# Mutating a nanobody against a HicB family protein

The target was a HicB family protein, possibly a single domain of it. The site examined spanned several strands, a helix and the neighboring loops.

Target sequence: MIEYKGYIGKIEYDPEAKILHGDVINTRDVITFQGTSVAEIEKAFIDSVDDYINWCREENIEPEKPYSGKFNIRISPELHKKIAINAKSLNLSLNTFVEKALQHELASTGI

Starting nanobody (VHH): EVQLVESGGGVVQPGGSLRLSCAASGFSLALVPVYWYRQAAGIERELIASIRSPGRKHYVKSVKGRFTISRDNSENTMYLQMNSLRAEDTGLYYCATGAFMKSHGSRPKHWGQGTLVTVSS

Structure prediction before any mutation:
């Protein structure tokens, strides 16, 4: 994945169109870019993000701030201890353990 | 150089059907947002159908169930199938595309010249 101004681009090959295609994955707004070489698609990514920001400014709209994946939470000291011990016993970083727990909660059909 | 060329407009009676085509050159329509807009006389151009991403189609209420937007990546062409046409569907139809789309509303970067659809008896 590639990054510019906090926007994260994911690149894939489209065999039907025979192009490299990319989209920004950390916004709700759709931002796409394409090219026929590594150099071309990397430039297209930068250009598309800059064009998106400029387009928002022209419309008097704030560009969407991309989700960074970083945020602060506060949990009980006892829970902090438990997840730190369990992550280590599973050979996982605390971040990886928490991310898996969040993914599991989101997959819950109870909501 | 990006170009979009619409075709398939014409005169049709109420209840009839038309299929509009929009051929793209200089730019691949694969996996980008694509749109159809309509402009009736004296009214601002309105979005009527879009493909936001593969499998994510949207239609305004006035055309939902009657119009179908589609895309053929191998021909670099998008389509609007219009069925059960009504007098209020009369207008200039534009295809459009761009590298980005707001989660609500849209303002495409590239536009065709338009193709006229007239629904009259």
């Amino acid at each position: 994945m590639i990054e510019y101004k906090g926007y994260i681009g994911k690149i894939e090959y489209d065999p039907e169109a025979k192009i490299l295609h990319g989209d920004v994955i950390n916004t709700r707004d759709v931002i796409t870019f394409q090219g026929t070489s590594v150099a071309e698609i990397e430039k297209a990514f930068i250009d598309s993000v800059d064009d998106y920001i400029n387009w928002c400014r022209e419309e008097n709209i704030e560009p969407e701030k991309p989700y960074s994946g970083k945020f602060n939470i506060r949990i009980s000291p006892e829970l902090h201890k438990k997840i730190a011990i369990n992550a280590k016993s599973l050979n996982l970083s605390l971040n990886t353990f928490v991310e898996k727990a969040l993914q599991h909660e989101l997959a819950s059909t109870g909501i | 150089e990006v170009q979009l060329v619409e075709s398939g407009g014409g005169v049709v009676q109420p209840g009839g059907s038309l299929r509009l085509s929009c051929a793209a050159s200089g730019f691949s329509l694969a996996l980008v947002p694509v749109y159809w807009y309509r402009q009736a006389a004296g009214i601002e151009r309105e979005l009527i159908a879009s493909i936001r991403s593969p499998g994510r189609k949207h239609y305004v209420k006035s055309v939902k169930g009657r119009f179908t937007i589609s895309r053929d990546n191998s021909e670099n062409t998008m389509y609007l199938q219009m069925n059960s046409l009504r007098a209020e569907d009369t207008g200039l139809y534009y295809c459009a595309t761009g590298a980005f789309m707001k989660s609500h509303g849209s303002r495409p970067k590239h536009w065709g010249q338009g193709t006229l659809v007239t629904v009259s008896s």

All structures and outcomes here were predicted by a model, and none was tested experimentally. Numbering runs sequentially along each chain, not by an antibody scheme. Each candidate was compared with its parent, the best design up to that point.

## Candidate 1: S103→R/R107→M

The predicted call on S103→R/R107→M was reduced binding. The pair moved a positive charge along CDR3. Neither parent nor candidate could be placed reliably on the target, so contacts offered no explanation.

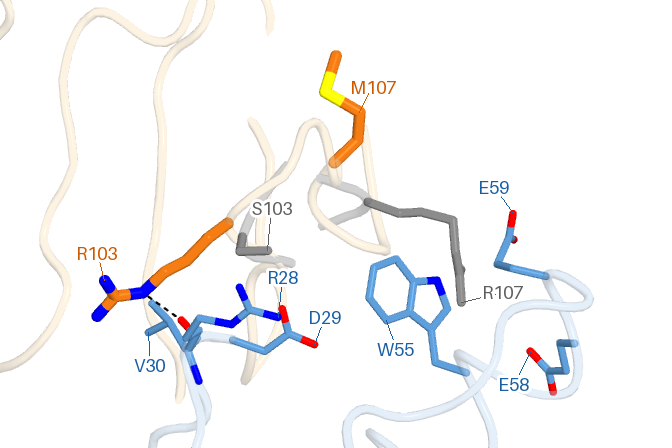
S103→R/R107→M near target D29, W55 and E58, with old side chains gray, new ones orange and target residues blue. Each close-up shows one of several predicted models, with close polar atoms joined by dashes; the description keeps to bonds found in a majority of the models.

## Candidate 2: G98→Y/A99→N

The computed consequence of G98→Y/A99→N was weakened binding. Two small CDR3 residues became larger, and the binding mode remained uncertain. The starting design stayed the parent.

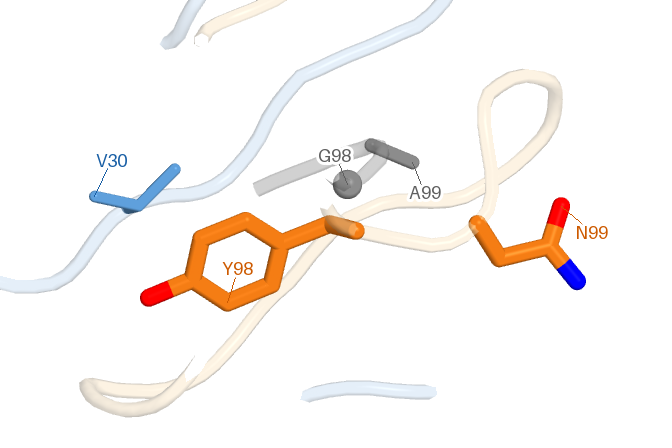
G98→Y/A99→N near target V30, with the old binder laid onto the new pose.

## Candidate 3: L31→F/G98→Y

The model said L31→F/G98→Y weakened the interface. Aromatic rings in CDR1 and CDR3 produced no dependable pose from which to read a cause.

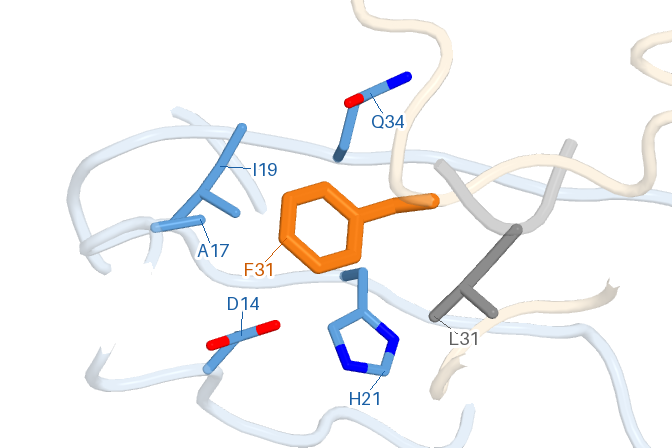
L31→F near target D14, I19 and H21.

## Candidate 4: S28→D/R52→P

With S28→D/R52→P, the binder's predicted hold loosened. CDR1 gained an acid and CDR2 traded arginine for proline, but the placement was again too uncertain to interpret.

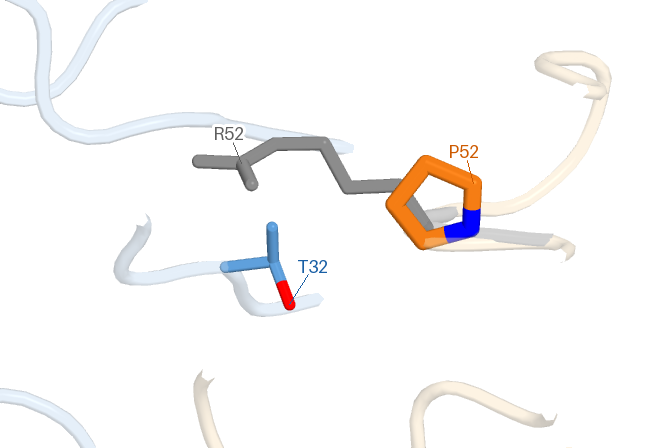
R52→P near target T32, with the old binder laid onto the new pose.

## Candidate 5: L31→H/S106→G

In this binder, L31→H/S106→G greatly boosted predicted binding, and a defined pose appeared. In CDR1, H31 hydrogen-bonded to target D14 and packed against target H21, while G106 in CDR3 only grazed target W55.

Histidine offers both a flat ring and a hydrogen-bonding group, which plausibly suited this polar patch better than leucine. Glycine may also have freed the loop, and the two effects could not be separated. This candidate became the parent.

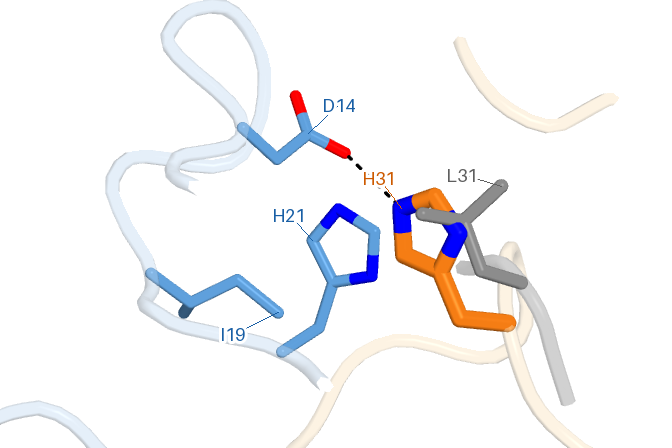
L31→H beside target D14, I19 and H21.

## Candidate 6: G106→Y

Given G106→Y, the model expected greatly diminished binding. Tyrosine packed against target W55, which glycine had only brushed. The added contact did not account for the loss, so this part of CDR3 may have needed glycine's small size or backbone freedom.

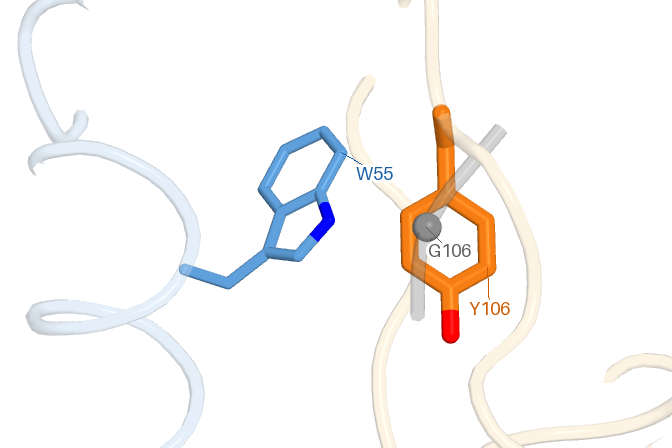
G106→Y beside target W55.

## Candidate 7: G98→Y

For G98→Y, the prediction was sharply reduced binding. Glycine had lightly touched target T32, whereas tyrosine found no lasting partner. Binder S103 gained a backbone hydrogen bond to target D29, but binder R107 lost its salt bridge to target E58. The ring probably forced CDR3 to rearrange.

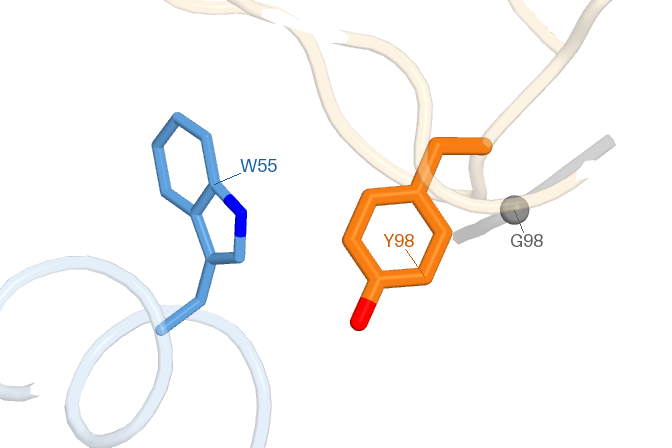
G98→Y with target W55.

## Candidate 8: V32→Y

V32→Y resulted in weaker modelled binding. The CDR1 valine had made marginal contact with target T32 and Q34, and tyrosine packed against both, plus target F33. Covering more of the strand did not help, perhaps because the ring was awkward to accommodate.

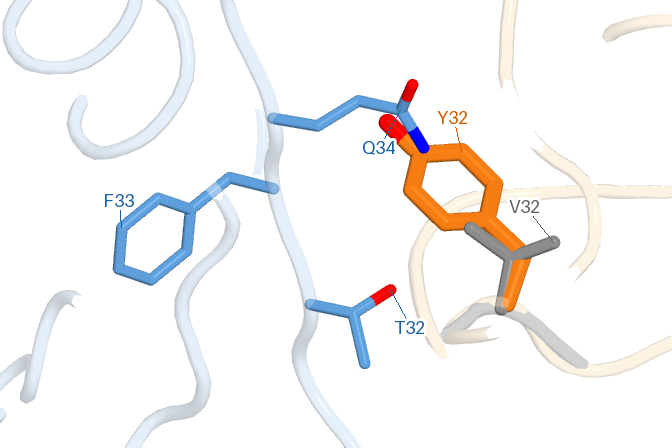
Binder V32→Y beside target T32, F33 and Q34.

## Candidate 9: H31→L/F100→Y

According to the model, H31→L/F100→Y severely weakened the interface, and the pose became unreliable. In the parent, H31 had engaged target D14 and H21, while F100 in CDR3 sat among target I31, D51, Y52 and W55. Both contact points changed together, so neither could take the blame alone.

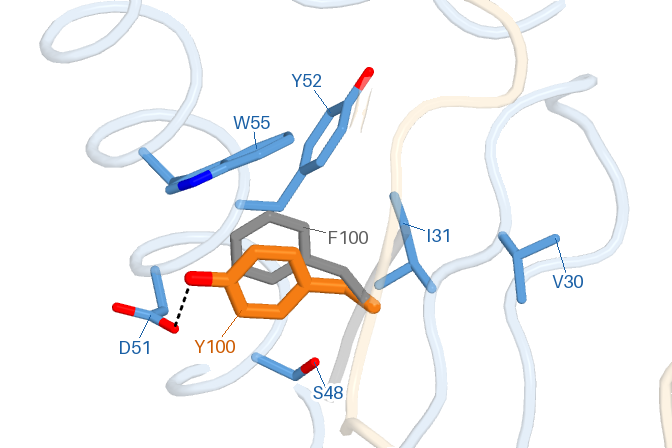
F100→Y with target I31, D51, Y52 and W55.

## Candidate 10: M101→W

With M101→W, the computed hold on the target loosened. This CDR3 position kept its main-chain hydrogen bond with target V30, and binder K102 gained packing against target Y52 and C56. However, binder P33 and R52 lost their packing on target V30, and R52 lost its hydrogen bond to the target R28 backbone. The bulky indole may have shifted the binder.

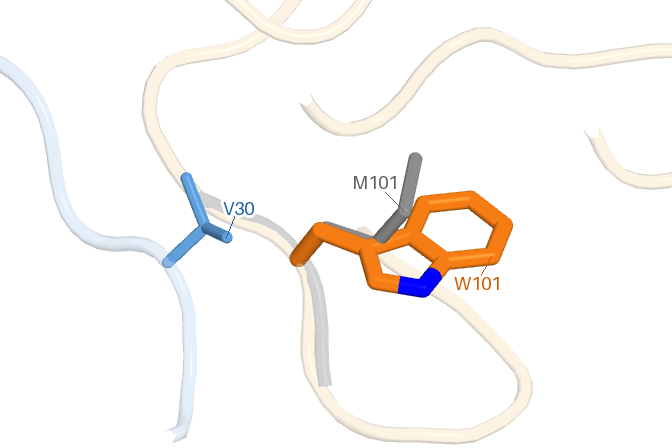
M101→W beside target V30.

## Candidate 11: F100→Y/R107→K

F100→Y/R107→K greatly reduced this binder's predicted binding. Y100 left phenylalanine's place among target I31, D51, Y52 and W55, instead packing against target V30 and pairing with its backbone. K107 still lay against target W55, but its salt bridge went to target E59 rather than E58. Binder R52 also lost its packing on target V30.

The extra hydroxyl may have fitted poorly between strand and helix, although the lysine could have contributed.

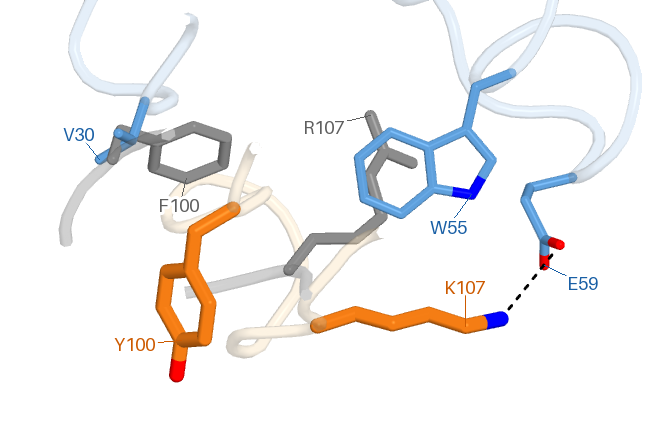
F100→Y/R107→K near target V30, W55 and E59, with the old binder laid onto the new pose.

## Candidate 12: S103→Y

Given S103→Y, binding was expected to diminish. Serine and tyrosine both only skimmed target D29 from this CDR3 position, leaving the decline unexplained.

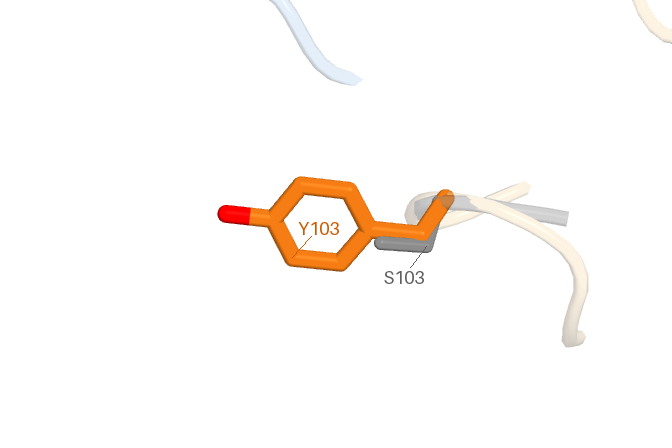
S103→Y, with no target residue close enough to draw.

## Candidate 13: H31→Q/K102→Y

The predicted call on H31→Q/K102→Y was much weaker binding, with no trustworthy pose. The pair replaced the histidine at target D14 and H21, along with a CDR3 lysine that had salt-bridged target D29 and packed against target D29, W55 and I61. Tyrosine cannot supply that charge, but either mutation could have driven the loss.

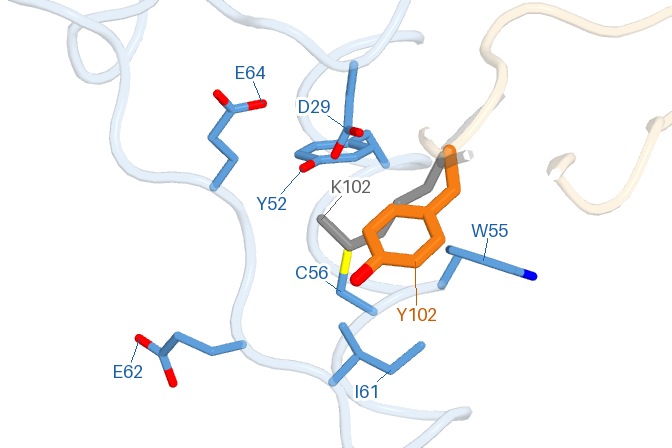
K102→Y with target D29, W55 and I61.

## Candidate 14: H31→K

The modelled consequence of H31→K was weakened binding. Lysine kept the packing against target H21 but exchanged the hydrogen bond to target D14 for a salt bridge with target E12. This single mutation suggested that histidine's shape and reach suited the patch better than a flexible positive side chain.

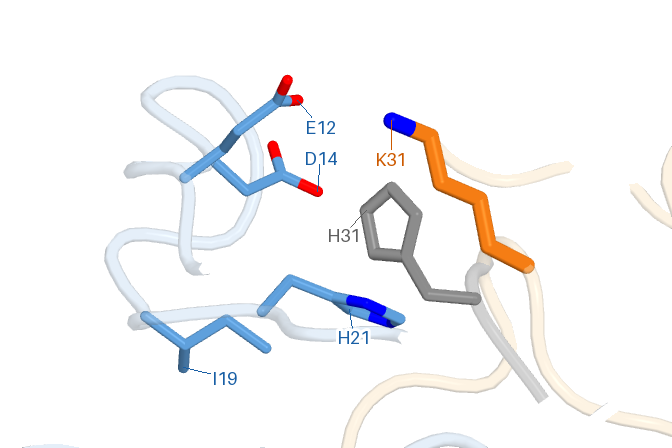
H31→K near target E12, D14 and H21.

## Candidate 15: V32→W

The model said V32→W greatly weakened the interface. Like valine, tryptophan made only glancing contact with target T32 and Q34. Elsewhere, binder F27 lost its packing on target Q34, and binder R107 its salt bridge with target E58. As with tyrosine, excess bulk was a likely cause.

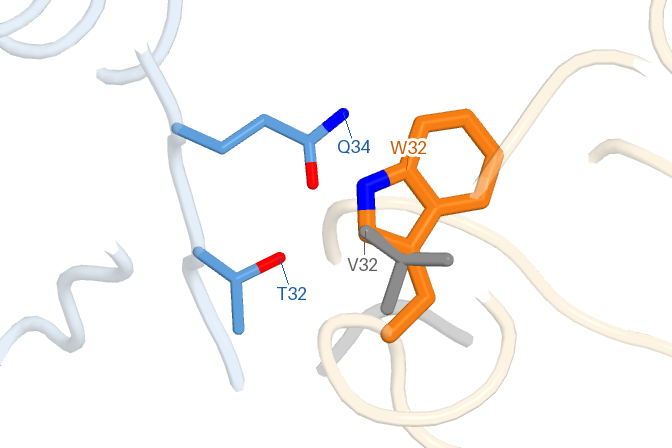
Binder V32→W near target T32 and Q34.

## Candidate 16: R52→N/G106→E

With R52→N/G106→E, the predicted hold loosened sharply. R52 had hydrogen-bonded to the target R28 backbone and rested against target V30, while G106 had grazed target W55. Neither replacement held a steady contact, and binder P33 also came off target V30.

New packing of binder K102 on target C56 and a backbone hydrogen bond between binder S103 and target D29 did not compensate. Asparagine may have been too short, though losing the glycine could also have mattered.

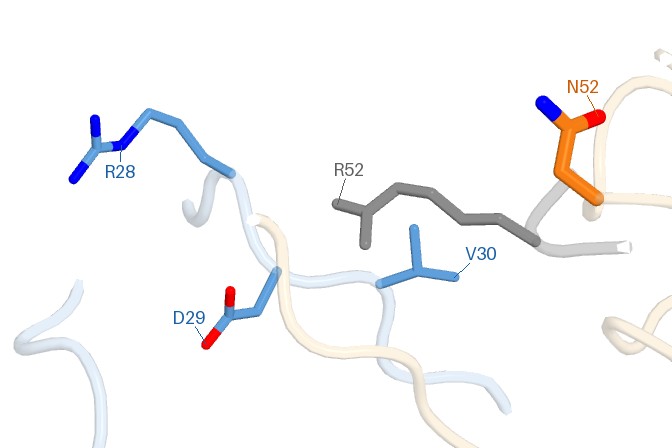
R52→N near target R28, D29 and V30.

## Candidate 17: V32→T

In this binder, V32→T boosted predicted binding. Where valine had hardly reached the strand, binder T32 hydrogen-bonded to target T32, and binder P33 gained packing against that same residue. Threonine is close to valine in shape, so it apparently added a hydroxyl without the crowding of an aromatic ring. This candidate replaced candidate 5 as the parent.

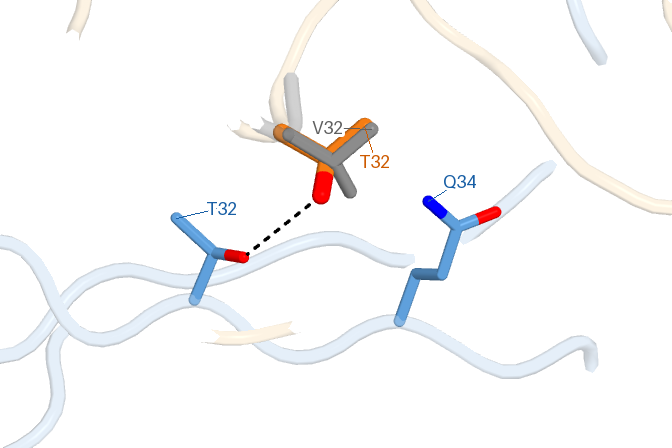
Binder V32→T beside target T32 and Q34.

## Candidate 18: F27→L/R107→V

Given F27→L/R107→V, the model expected diminished binding. In CDR1, leucine only brushed target Q34, where phenylalanine had packed. V107 stayed against target W55 but could not form the salt bridge with target E58. Either loss could have contributed, and the parent was retained.

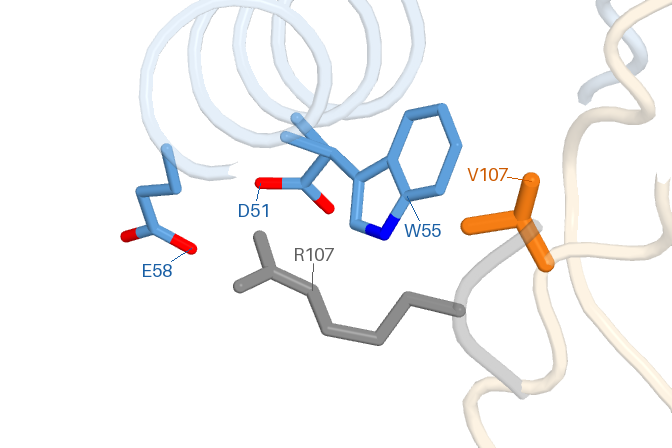
R107→V near target D51, W55 and E58.

## Candidate 19: F27→L/G105→E

For F27→L/G105→E, the predicted call was enhanced binding. L27 again made little contact with target Q34, and E105 in CDR3 touched target W55 as lightly as glycine had. These contacts did not explain the gain, and neither mutation was tested alone. Still, leucine's presence here pointed to R107→V as the likelier liability in candidate 18. Both new mutations were kept.

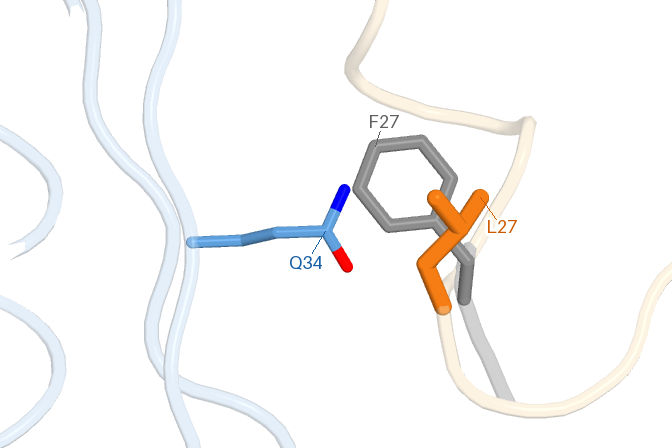
F27→L beside target Q34.

## The resulting design

Candidate 19 was the best overall, with a confidently modelled interface and far better predicted binding than the start. It carried F27→L/L31→H/V32→T/G105→E/S106→G.

Final sequence: EVQLVESGGGVVQPGGSLRLSCAASGLSLAHTPVYWYRQAAGIERELIASIRSPGRKHYVKSVKGRFTISRDNSENTMYLQMNSLRAEDTGLYYCATGAFMKSHEGRPKHWGQGTLVTVSS

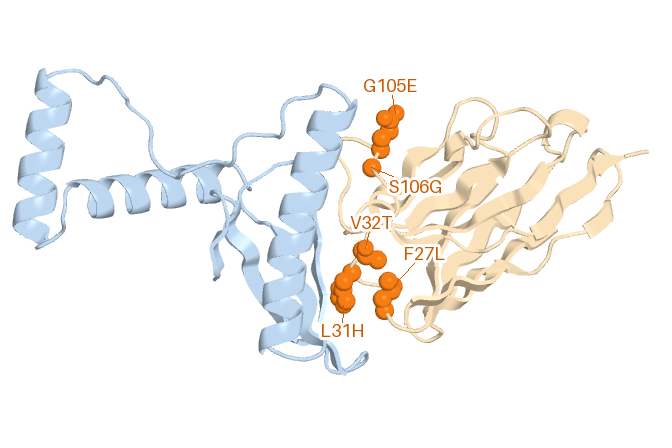
The whole complex, with the target pale blue, the binder pale orange and side chains that differ from the start as orange spheres.

## What this target wanted from a binder

Along the target's strands, the predictions favored compact polar side chains in CDR1. Binder H31 hydrogen-bonded to target D14 and H21 in the final model, and threonine was the best residue tried at binder position 32. Nearby, binder S28 made a backbone hydrogen bond to target Q34, and binder P33 packed against target V30 and T32.

In CDR3, the favored arrangement paired the backbones of A99 and M101 with target T32 and V30, and set the nonpolar ring of F100 between target I31 and the helix. Long basic side chains completed the interface. Binder K102 and R107 both packed on target W55 and salt-bridged target D29 and E58 respectively, while R52 in CDR2 reached the target R28 backbone. These three residues and F100 were changed only in paired mutations, so their individual importance remained an inference.

The predictions disfavored large aromatic replacements at binder positions 32, 98, 101, 103 and 106, even where they added packing.